# Editing a minibinder against a Chitinophaga nucleotidyltransferase domain

The target is a nucleotidyltransferase domain-containing protein from Chitinophaga, and the sequence used here may represent just one domain of it.

Target sequence: MIDSFIDTITNRLIQRYDPDKIYLFGSYAKGVQTSKSDIDILVIKHSDLPKHLRGLDIRRTFYSSVTRVDCLFYTPEEVANELRTPHSFIAVILRSGKILYEKKL

Starting binder, 78 residues: MSERRRRIEEYFARRGMADHIDMFFRKLRRKLEDAGIPSEKIDDAFLEKYMEVLIKNGKLFALISMSAEELKKVLGLN

Here is the predicted structure of the unmutated complex.
Amino acid sequence: MIDSFIDTITNRLIQRYDPDKIYLFGSYAKGVQTSKSDIDILVIKHSDLPKHLRGLDIRRTFYSSVTRVDCLFYTPEEVANELRTPHSFIAVILRSGKILYEKKL
Amino acid sequence: MSERRRRIEEYFARRGMADHIDMFFRKLRRKLEDAGIPSEKIDDAFLEKYMEVLIKNGKLFALISMSAEELKKVLGLN
């Protein structure tokens, strides 16, 4: 089931990346997905790596012949920076997306 | 690099989205194919043209969840 696959994605990220937050966005978050829709995920955690290298090995484990998973990896500082612009891509994700996980300290 | 491609890259860069440009082009290609556009017709120039149309219409972020039918309307395709 697609919901159980989203749970699998979420749990793998928690176990292998230890993120602060995970958001679902795009068509799956809006409930307008089709069988050809991508699953769109925003992952927030501090990292000293360039954005394109973050979570690379984890992203590769999400390959599916049916459903593509697009994971974006941001730091909290990058998110805060984007939120200074109310209509930025990140601002839209946080406003209209669904939280899948938030770490409690 | 074409002048159109340069404008698109600048638009993404100004918004801190340079790392997402390939994702947006992949989504556009897929939705054009879903809308019935033959894959052999969808070359780089075709994608760049219609990416700019999305940007100019304020529909870039909507592409992520847009249906193929809505995309055809926004792009003026039959």

The site on the target has an acidic patch on its strands (D38, D40, D70), bordered by the basic K36 and R68. It also offers nonpolar surface at L72, Y74, F89 and V92, and a stretch running from F25 to K30.

The binder meets this site with two helices. On its helix 2, R26, K27 and R30 face the acids, while M17, H20, M23 and F24 cover nonpolar ground. Its helix 4 contributes F61, I64 and S65.

All structures and outcomes here are computed, not measured: each change in binding reflects how a structure prediction model scores that variant's interface. Every round edits the best design so far, called the incumbent, and is compared with it.

## Round 1: R15N + F61K

With R15N + F61K, the binder comes out behind in the prediction. Its R15, on helix 1, only grazes the target's E82, and asparagine finds no lasting partner. On helix 4, F61 rests against the target's S88 and F89. Lysine keeps both contacts, reaches H87 and V92, and hydrogen bonds to the H87 backbone, while the binder's M23 slips off the target's D70. This round cannot separate the two edits, and neither is kept.

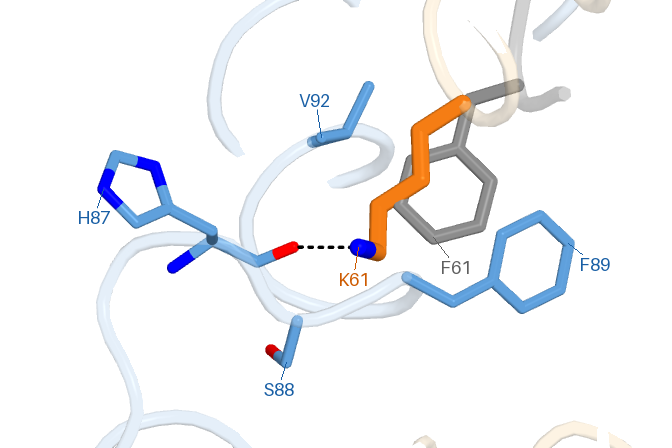
F61K beside the target's H87, S88, F89 and V92, with the old side chain in gray, the new one in orange and target residues in blue, as in all close-ups. Here and below, any dashes link polar atoms that lie close in one sampled model; the text goes by what most predictions agree on, which may be fewer bonds.

## Round 2: F61K

F61K alone is less likely to bind than the incumbent, by the model. Lysine again bonds to the backbone of the target's H87 and lies along S88, F89 and V92, so this edit can cause a setback without R15N. A flexible, charged chain is probably a poor substitute for a nonpolar ring next to the target's F89, even when it touches more residues.

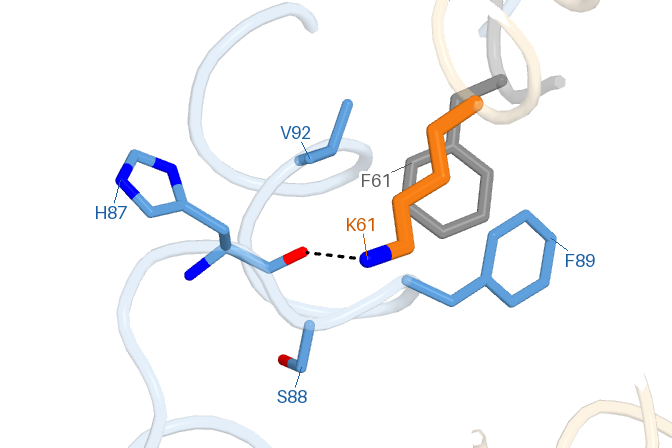
F61K with the target's H87, S88, F89 and V92.

## Round 3: R26K

R26K is inferior by the score. The binder's R26 forms a salt bridge with the target's D70 but sits near the like-charged R68. Lysine keeps the bridge and escapes that close approach, which looks like a good trade. However, the binder's R30 now leans on the target's R68 and loses its hydrogen bond to the K36 backbone. Arginine's broad guanidinium group may suit this spot better than a compact amine, so R26 stays.

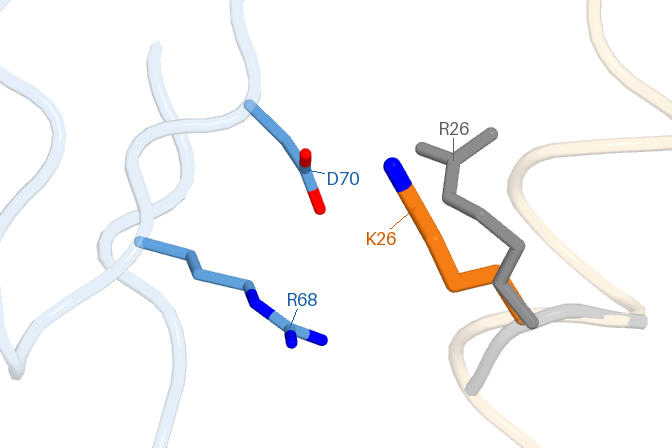
R26K with the target's R68 and D70.

## Round 4: D34E

D34E comes out ahead in the prediction and becomes the incumbent. On the binder's helix 2, aspartate hardly reaches the target's K36, whereas glutamate, one methylene longer, settles against it. The extra reach plausibly helps, as may glutamate's greater preference for helices. The binder's R30 loses its hydrogen bond to the target's K36 backbone here too, so that loss alone need not set a design back.

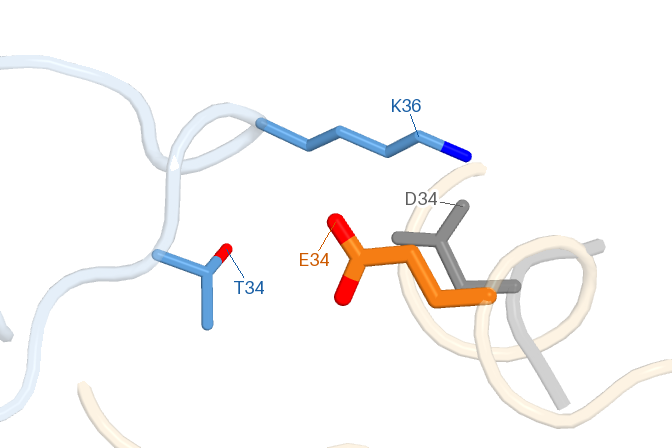
D34E with the target's T34 and K36.

## Round 5: R26W

By the model, R26W makes the binder much less likely to bind. Tryptophan lies against the target's R68, as arginine does in the incumbent, and hydrogen bonds to D38, but the salt bridge to D70 is gone. The binder's M23 and I64 also lose the target's L72 and F89, respectively. A bulky neutral ring seems to give up charge pairing and disturb packing elsewhere, and the edit is dropped.

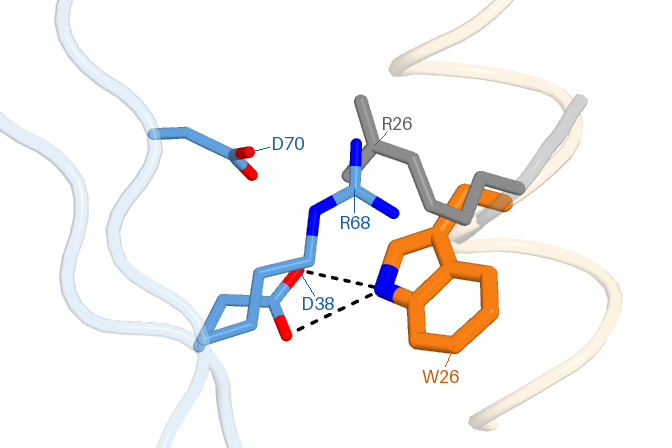
R26W with the target's D38, R68 and D70.

## Round 6: F61H

F61H falls far behind in the prediction. Histidine still touches the target's F89 and gains a hydrogen bond to the H87 backbone, but lets go of S88. Its smaller, more polar ring probably covers this surface less well than phenylalanine, which is retained. The contacts do not fully explain why it fares worse than lysine.

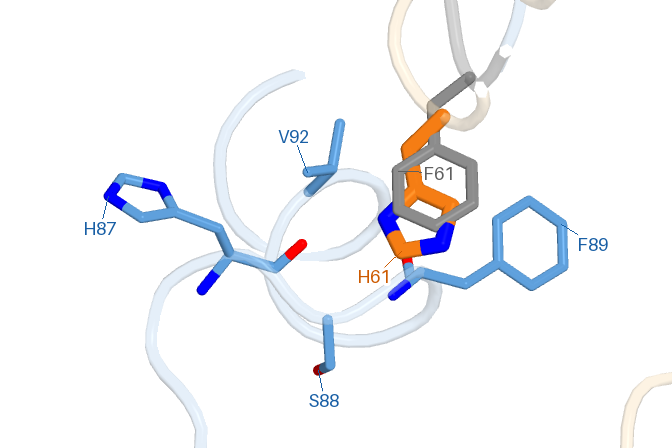
F61H with the target's H87, S88, F89 and V92.

## Round 7: R30L + F61M

The pair R30L + F61M is inferior by the score and is set aside. Leucine gives up the salt bridge between the binder's R30 and the target's D38, along with the like-charge approach to R68, and only brushes K36. Methionine at binder position 61 keeps the target's F89 but exchanges S88 for V92. The lost charge pair, the lost ring or both could be responsible.

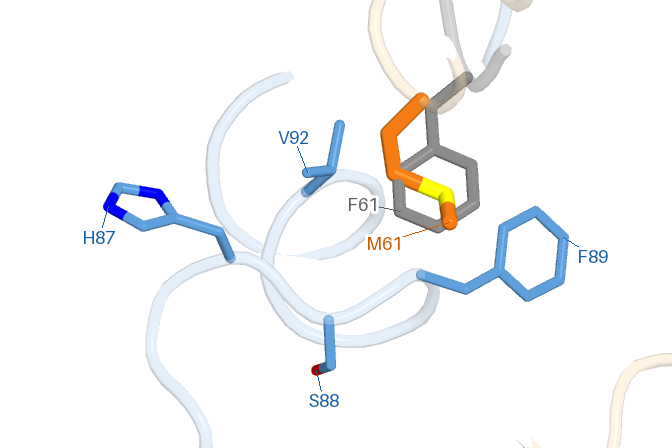
F61M with the target's H87, S88, F89 and V92.

## Round 8: I64V + S65A

I64V + S65A is more likely to bind, by the model, and both edits go forward. Valine on helix 4 keeps isoleucine's contacts with the target's F25 and F89, adds G26, and forms a backbone-to-backbone hydrogen bond with S27. Alanine stays against the target's G26 and K30, though serine's hydrogen bond to K30 disappears. The binder's M23 also picks up the target's F89.

Smaller side chains may let the helix sit closer to the target's backbone, but neither edit can be credited alone.

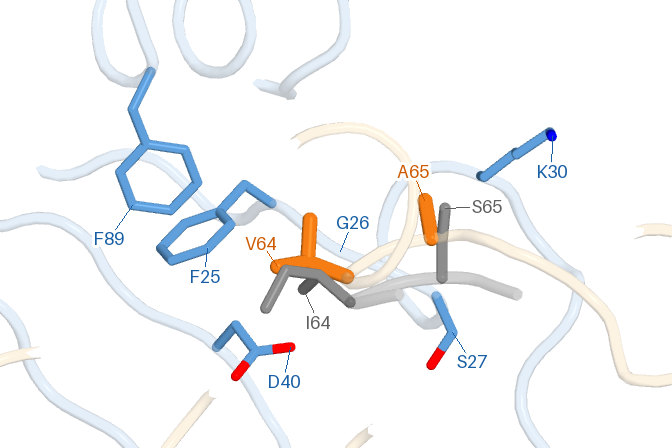
I64V + S65A with the target's F25, G26, S27, K30, D40 and F89.

## Round 9: D19S + A62E

D19S + A62E proves superior by the score, giving a new incumbent. Serine on helix 2 rests on the target's H52 just as aspartate does, without the charge. On helix 4, A62 has no consistent partner, while glutamate reaches the target's V92. Meanwhile, the binder's M23 and V64 both leave the target's F89. The gain could come from the added reach, from shedding a charge at position 19, or from both.

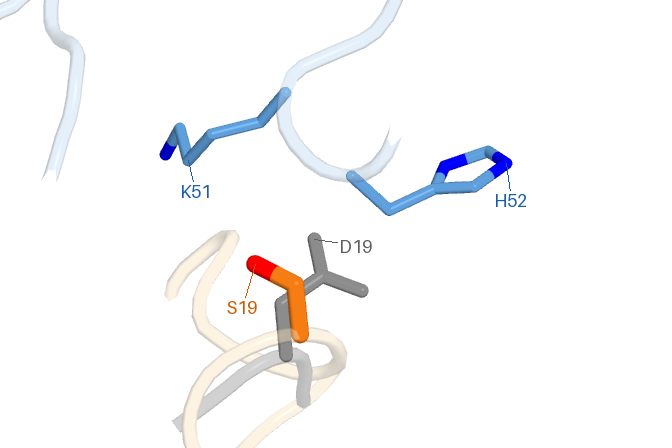
D19S with the target's K51 and H52.

## Round 10: R30N

R30N comes out about level in the prediction, so the incumbent stands. Here the binder's R30 lies against the target's K36, hydrogen bonds to its backbone and forms a salt bridge with D38. Asparagine holds none of these contacts. They appear dispensable, perhaps because the binder's K27 also pairs with the target's D38.

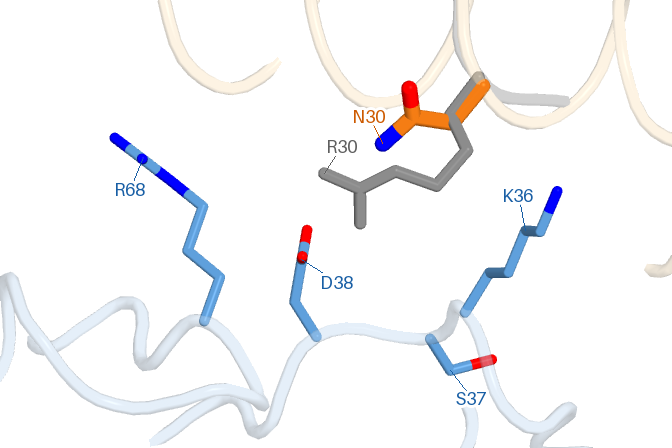
R30N with the target's K36, S37, D38 and R68.

## Round 11: V64L

By the model, V64L is about as likely to bind as the incumbent, and valine stays. Leucine retains the target's F25 and the backbone hydrogen bond with S27, while trading G26 for F89. Since a larger side chain does about as well, small size at binder position 64 is unlikely to be the whole explanation for round 8.

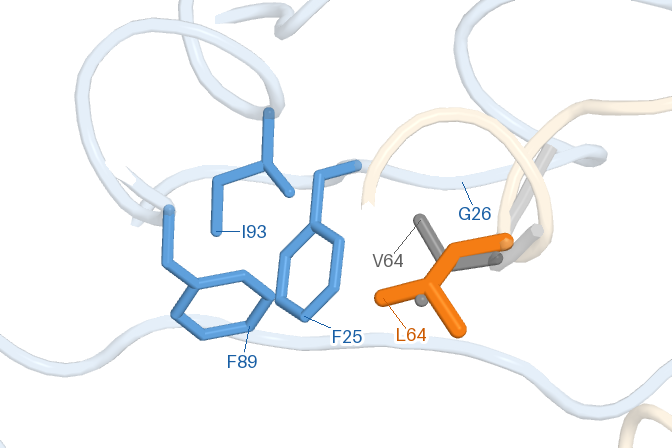
V64L with the target's F25, G26, F89 and I93.

## Round 12: K27Y

The prediction puts K27Y behind the incumbent. The binder's K27 forms salt bridges with the target's D38, D40 and D70. Tyrosine offers only a hydrogen bond to D40 and packing against D40 and G26. Elsewhere, the binder's F61 and E62 lose the target's V92, while M23 and V64 regain its F89 and E62 pairs with its R95. The clustered carboxylates most likely need a positive partner, so lysine remains.

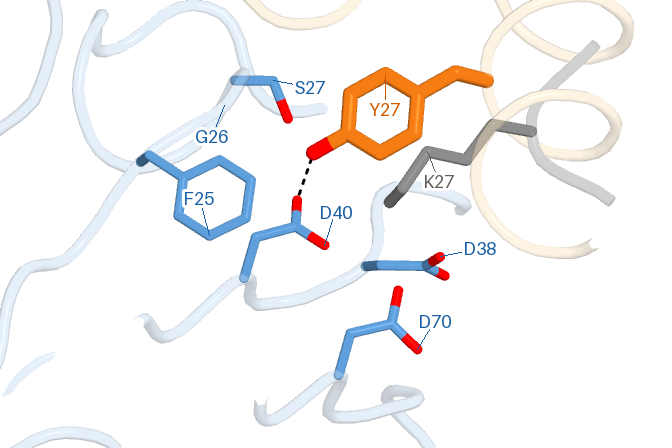
K27Y with the target's F25, G26, S27, D38, D40 and D70.

## Round 13: F61H

Applied to the current incumbent, F61H is far inferior by the score. The binder's F61 now spans the target's H87, S88, F89 and V92. Histidine packs against only S88 and F89, and again bonds to the H87 backbone. The binder's E62 also loses the target's V92, and V64 its backbone bond to the target's S27. As in round 6, a new hydrogen bond seems unable to make up for reduced nonpolar coverage.

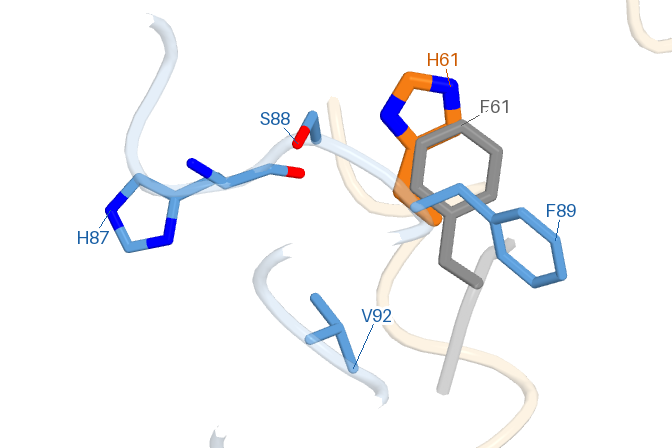
F61H with the target's H87, S88, F89 and V92.

## Round 14: M17D + K27R

M17D + K27R leaves the binder much less likely to bind, by the model, and is discarded. Aspartate abandons methionine's contact with the target's F89 for a salt bridge to K51. Nearby, the binder's G16, S19 and H20 lose their holds on the target's K51, H52 and Y74, respectively. Arginine at position 27 preserves the bridges to the target's D38, D40 and D70. That makes M17D the likelier cause, although neither edit is tested alone.

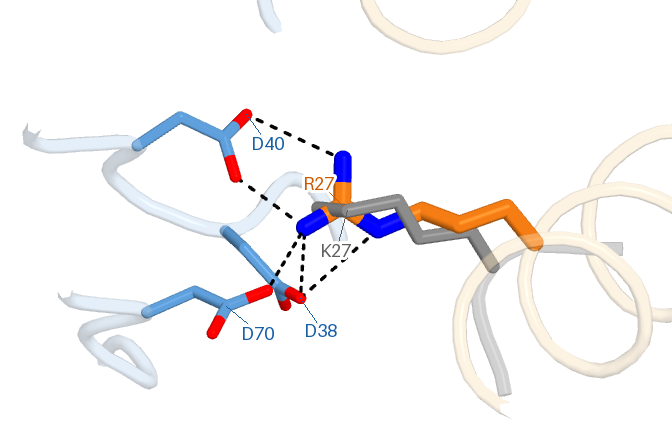
K27R with the target's D38, D40 and D70.

## Round 15: F24V + R30Y

F24V + R30Y lands far behind in the prediction, and neither edit is kept. The binder's F24 rests on the target's F89, which the shorter valine no longer reliably reaches. Tyrosine at position 30 still touches the target's K36 but drops the backbone bond and the D38 bridge, and the binder's K27 loses D38 too. Because R30N changes little, suspicion falls on F24V, though a bulky tyrosine could do harm that asparagine does not.

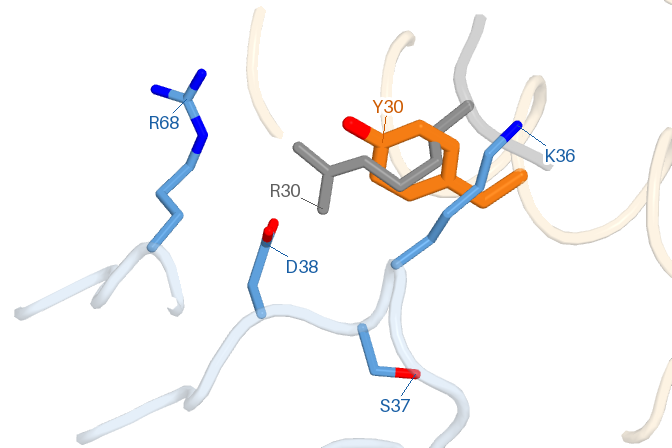
R30Y with the target's K36, S37, D38 and R68.

## Round 16: E62D

E62D is roughly equal by the score, leaving the incumbent in place. The shorter acid only skims the target's V92, where glutamate sits against it. That contact therefore seems to contribute little, which weakens it as an explanation for round 9.

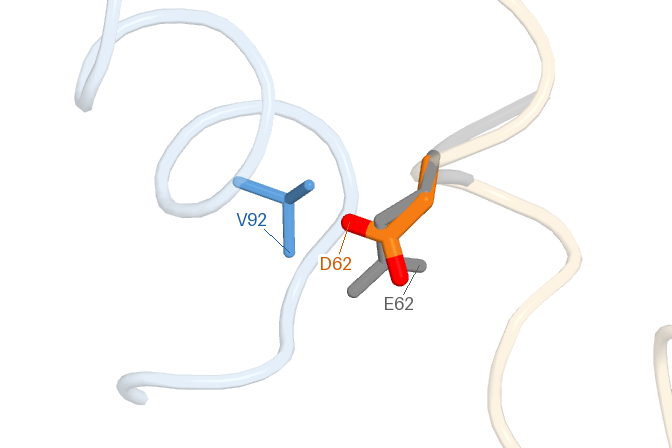
E62D with the target's V92.

## Round 17: S19W

With S19W, the binder is far less likely to bind, by the model. Tryptophan keeps serine's contact with the target's H52 and adds K51. Yet the binder's G16 loses its backbone hydrogen bond to the target's K51, and H20 no longer packs against the target's Y74. The large ring may push this end of helix 2 out of place, so serine stays.

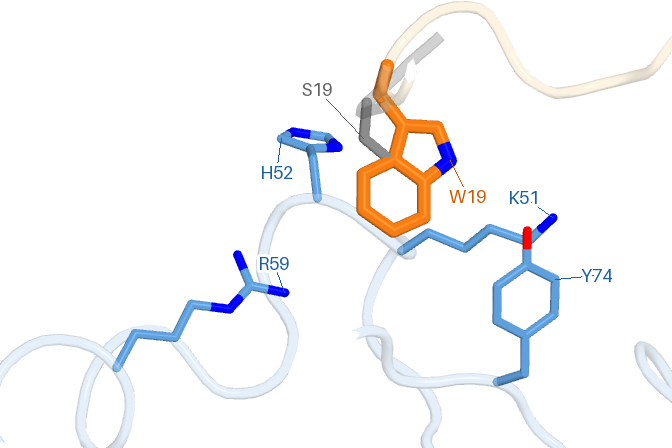
S19W with the target's K51, H52, R59 and Y74.

## Round 18: H20Y + A65S

H20Y + A65S comes out behind in the prediction and is not adopted. The binder's H20 touches the target's L72, Y74 and F89 and hydrogen bonds to Y74. Tyrosine keeps L72 and Y74 and adds K51, but loses F89 and the hydrogen bond. Serine at position 65 lies against the target's G26 and K30 as alanine does, without recovering its original hydrogen bond. The larger contact changes are at position 20, but either edit may contribute.

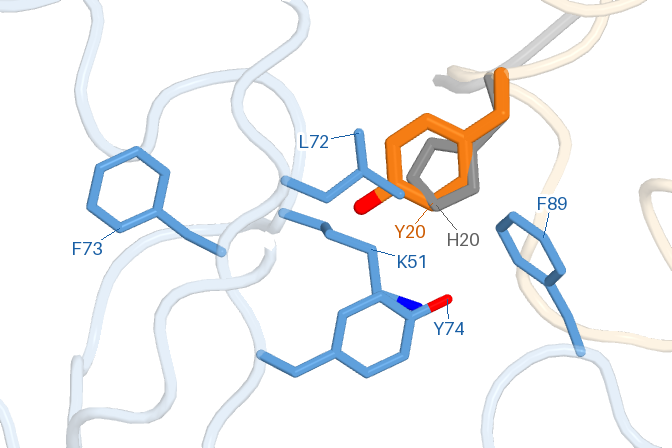
H20Y with the target's K51, L72, F73, Y74 and F89.

## Round 19: R15A + F61E

By the score, R15A + F61E is inferior to the incumbent. Alanine, like arginine, has only marginal contact with the target's E82. Glutamate at binder position 61 holds the target's S88 and F89 but loses H87 and V92. The binder's H20 also stops packing against the target's Y74, and K27 loses its bridge to the target's D70. A charge replacing the nonpolar ring is the likelier problem, though R15A cannot be excluded.

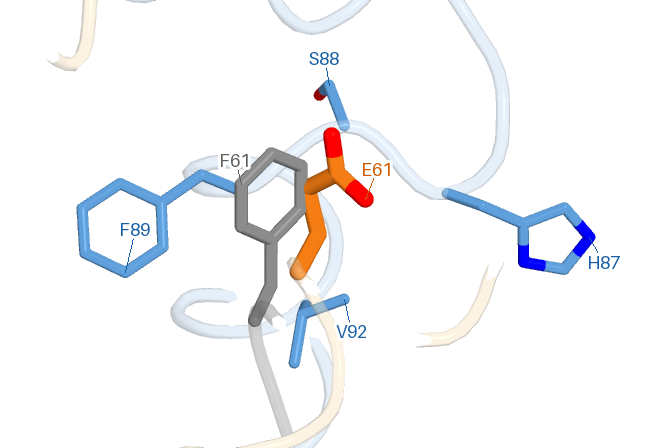
F61E with the target's H87, S88, F89 and V92.

## The resulting design

The best design overall is the incumbent from round 9, carrying D19S + D34E + A62E + I64V + S65A. It comes out far ahead of the starting binder in the prediction, and its interface is modelled with confidence.

Final binder sequence: MSERRRRIEEYFARRGMASHIDMFFRKLRRKLEEAGIPSEKIDDAFLEKYMEVLIKNGKLFELVAMSAEELKKVLGLN

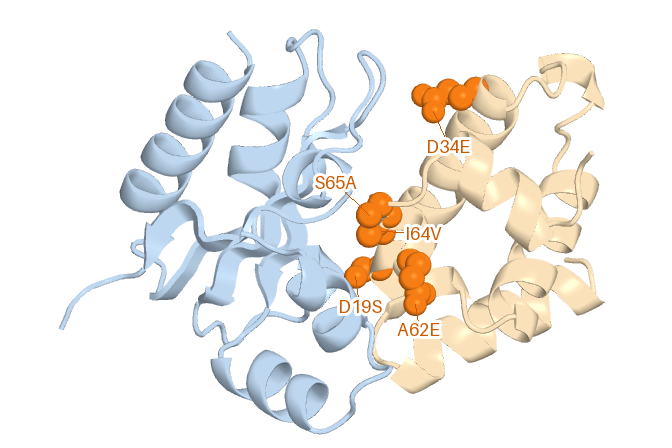
The whole final complex, with the target in pale blue, the binder in pale orange and side chains that differ from the start as orange spheres.

## What this target wants from a binder

The predictions favor nonpolar cover around the target's F89. Phenylalanine at binder position 61 has the strongest support, since every variant replacing it falls behind. The binder's M17, F24 and H20 also meet this residue, with H20 hydrogen bonding to the target's Y74. They look worth keeping, although each is changed only alongside another edit.

At the target's D38, D40 and D70, the predictions favor positive charge: arginine at binder position 26 and lysine at 27. The binder's R30 is more negotiable, as asparagine does about as well.

Around this core, the favored choices are modest: glutamate at binder position 34, near the target's T34 and K36, and valine or leucine at 64, against the target's F25. Alanine at 65, serine at 19 and an acid at 62 also belong to the favored designs, though their separate contributions are unresolved.

The predictions argue against large aromatic side chains at binder positions 19, 26 and 27, and against polar or charged ones at 61. An extra hydrogen bond or salt bridge is no assurance of a better predicted interface, especially when it costs nonpolar packing around the target's F89.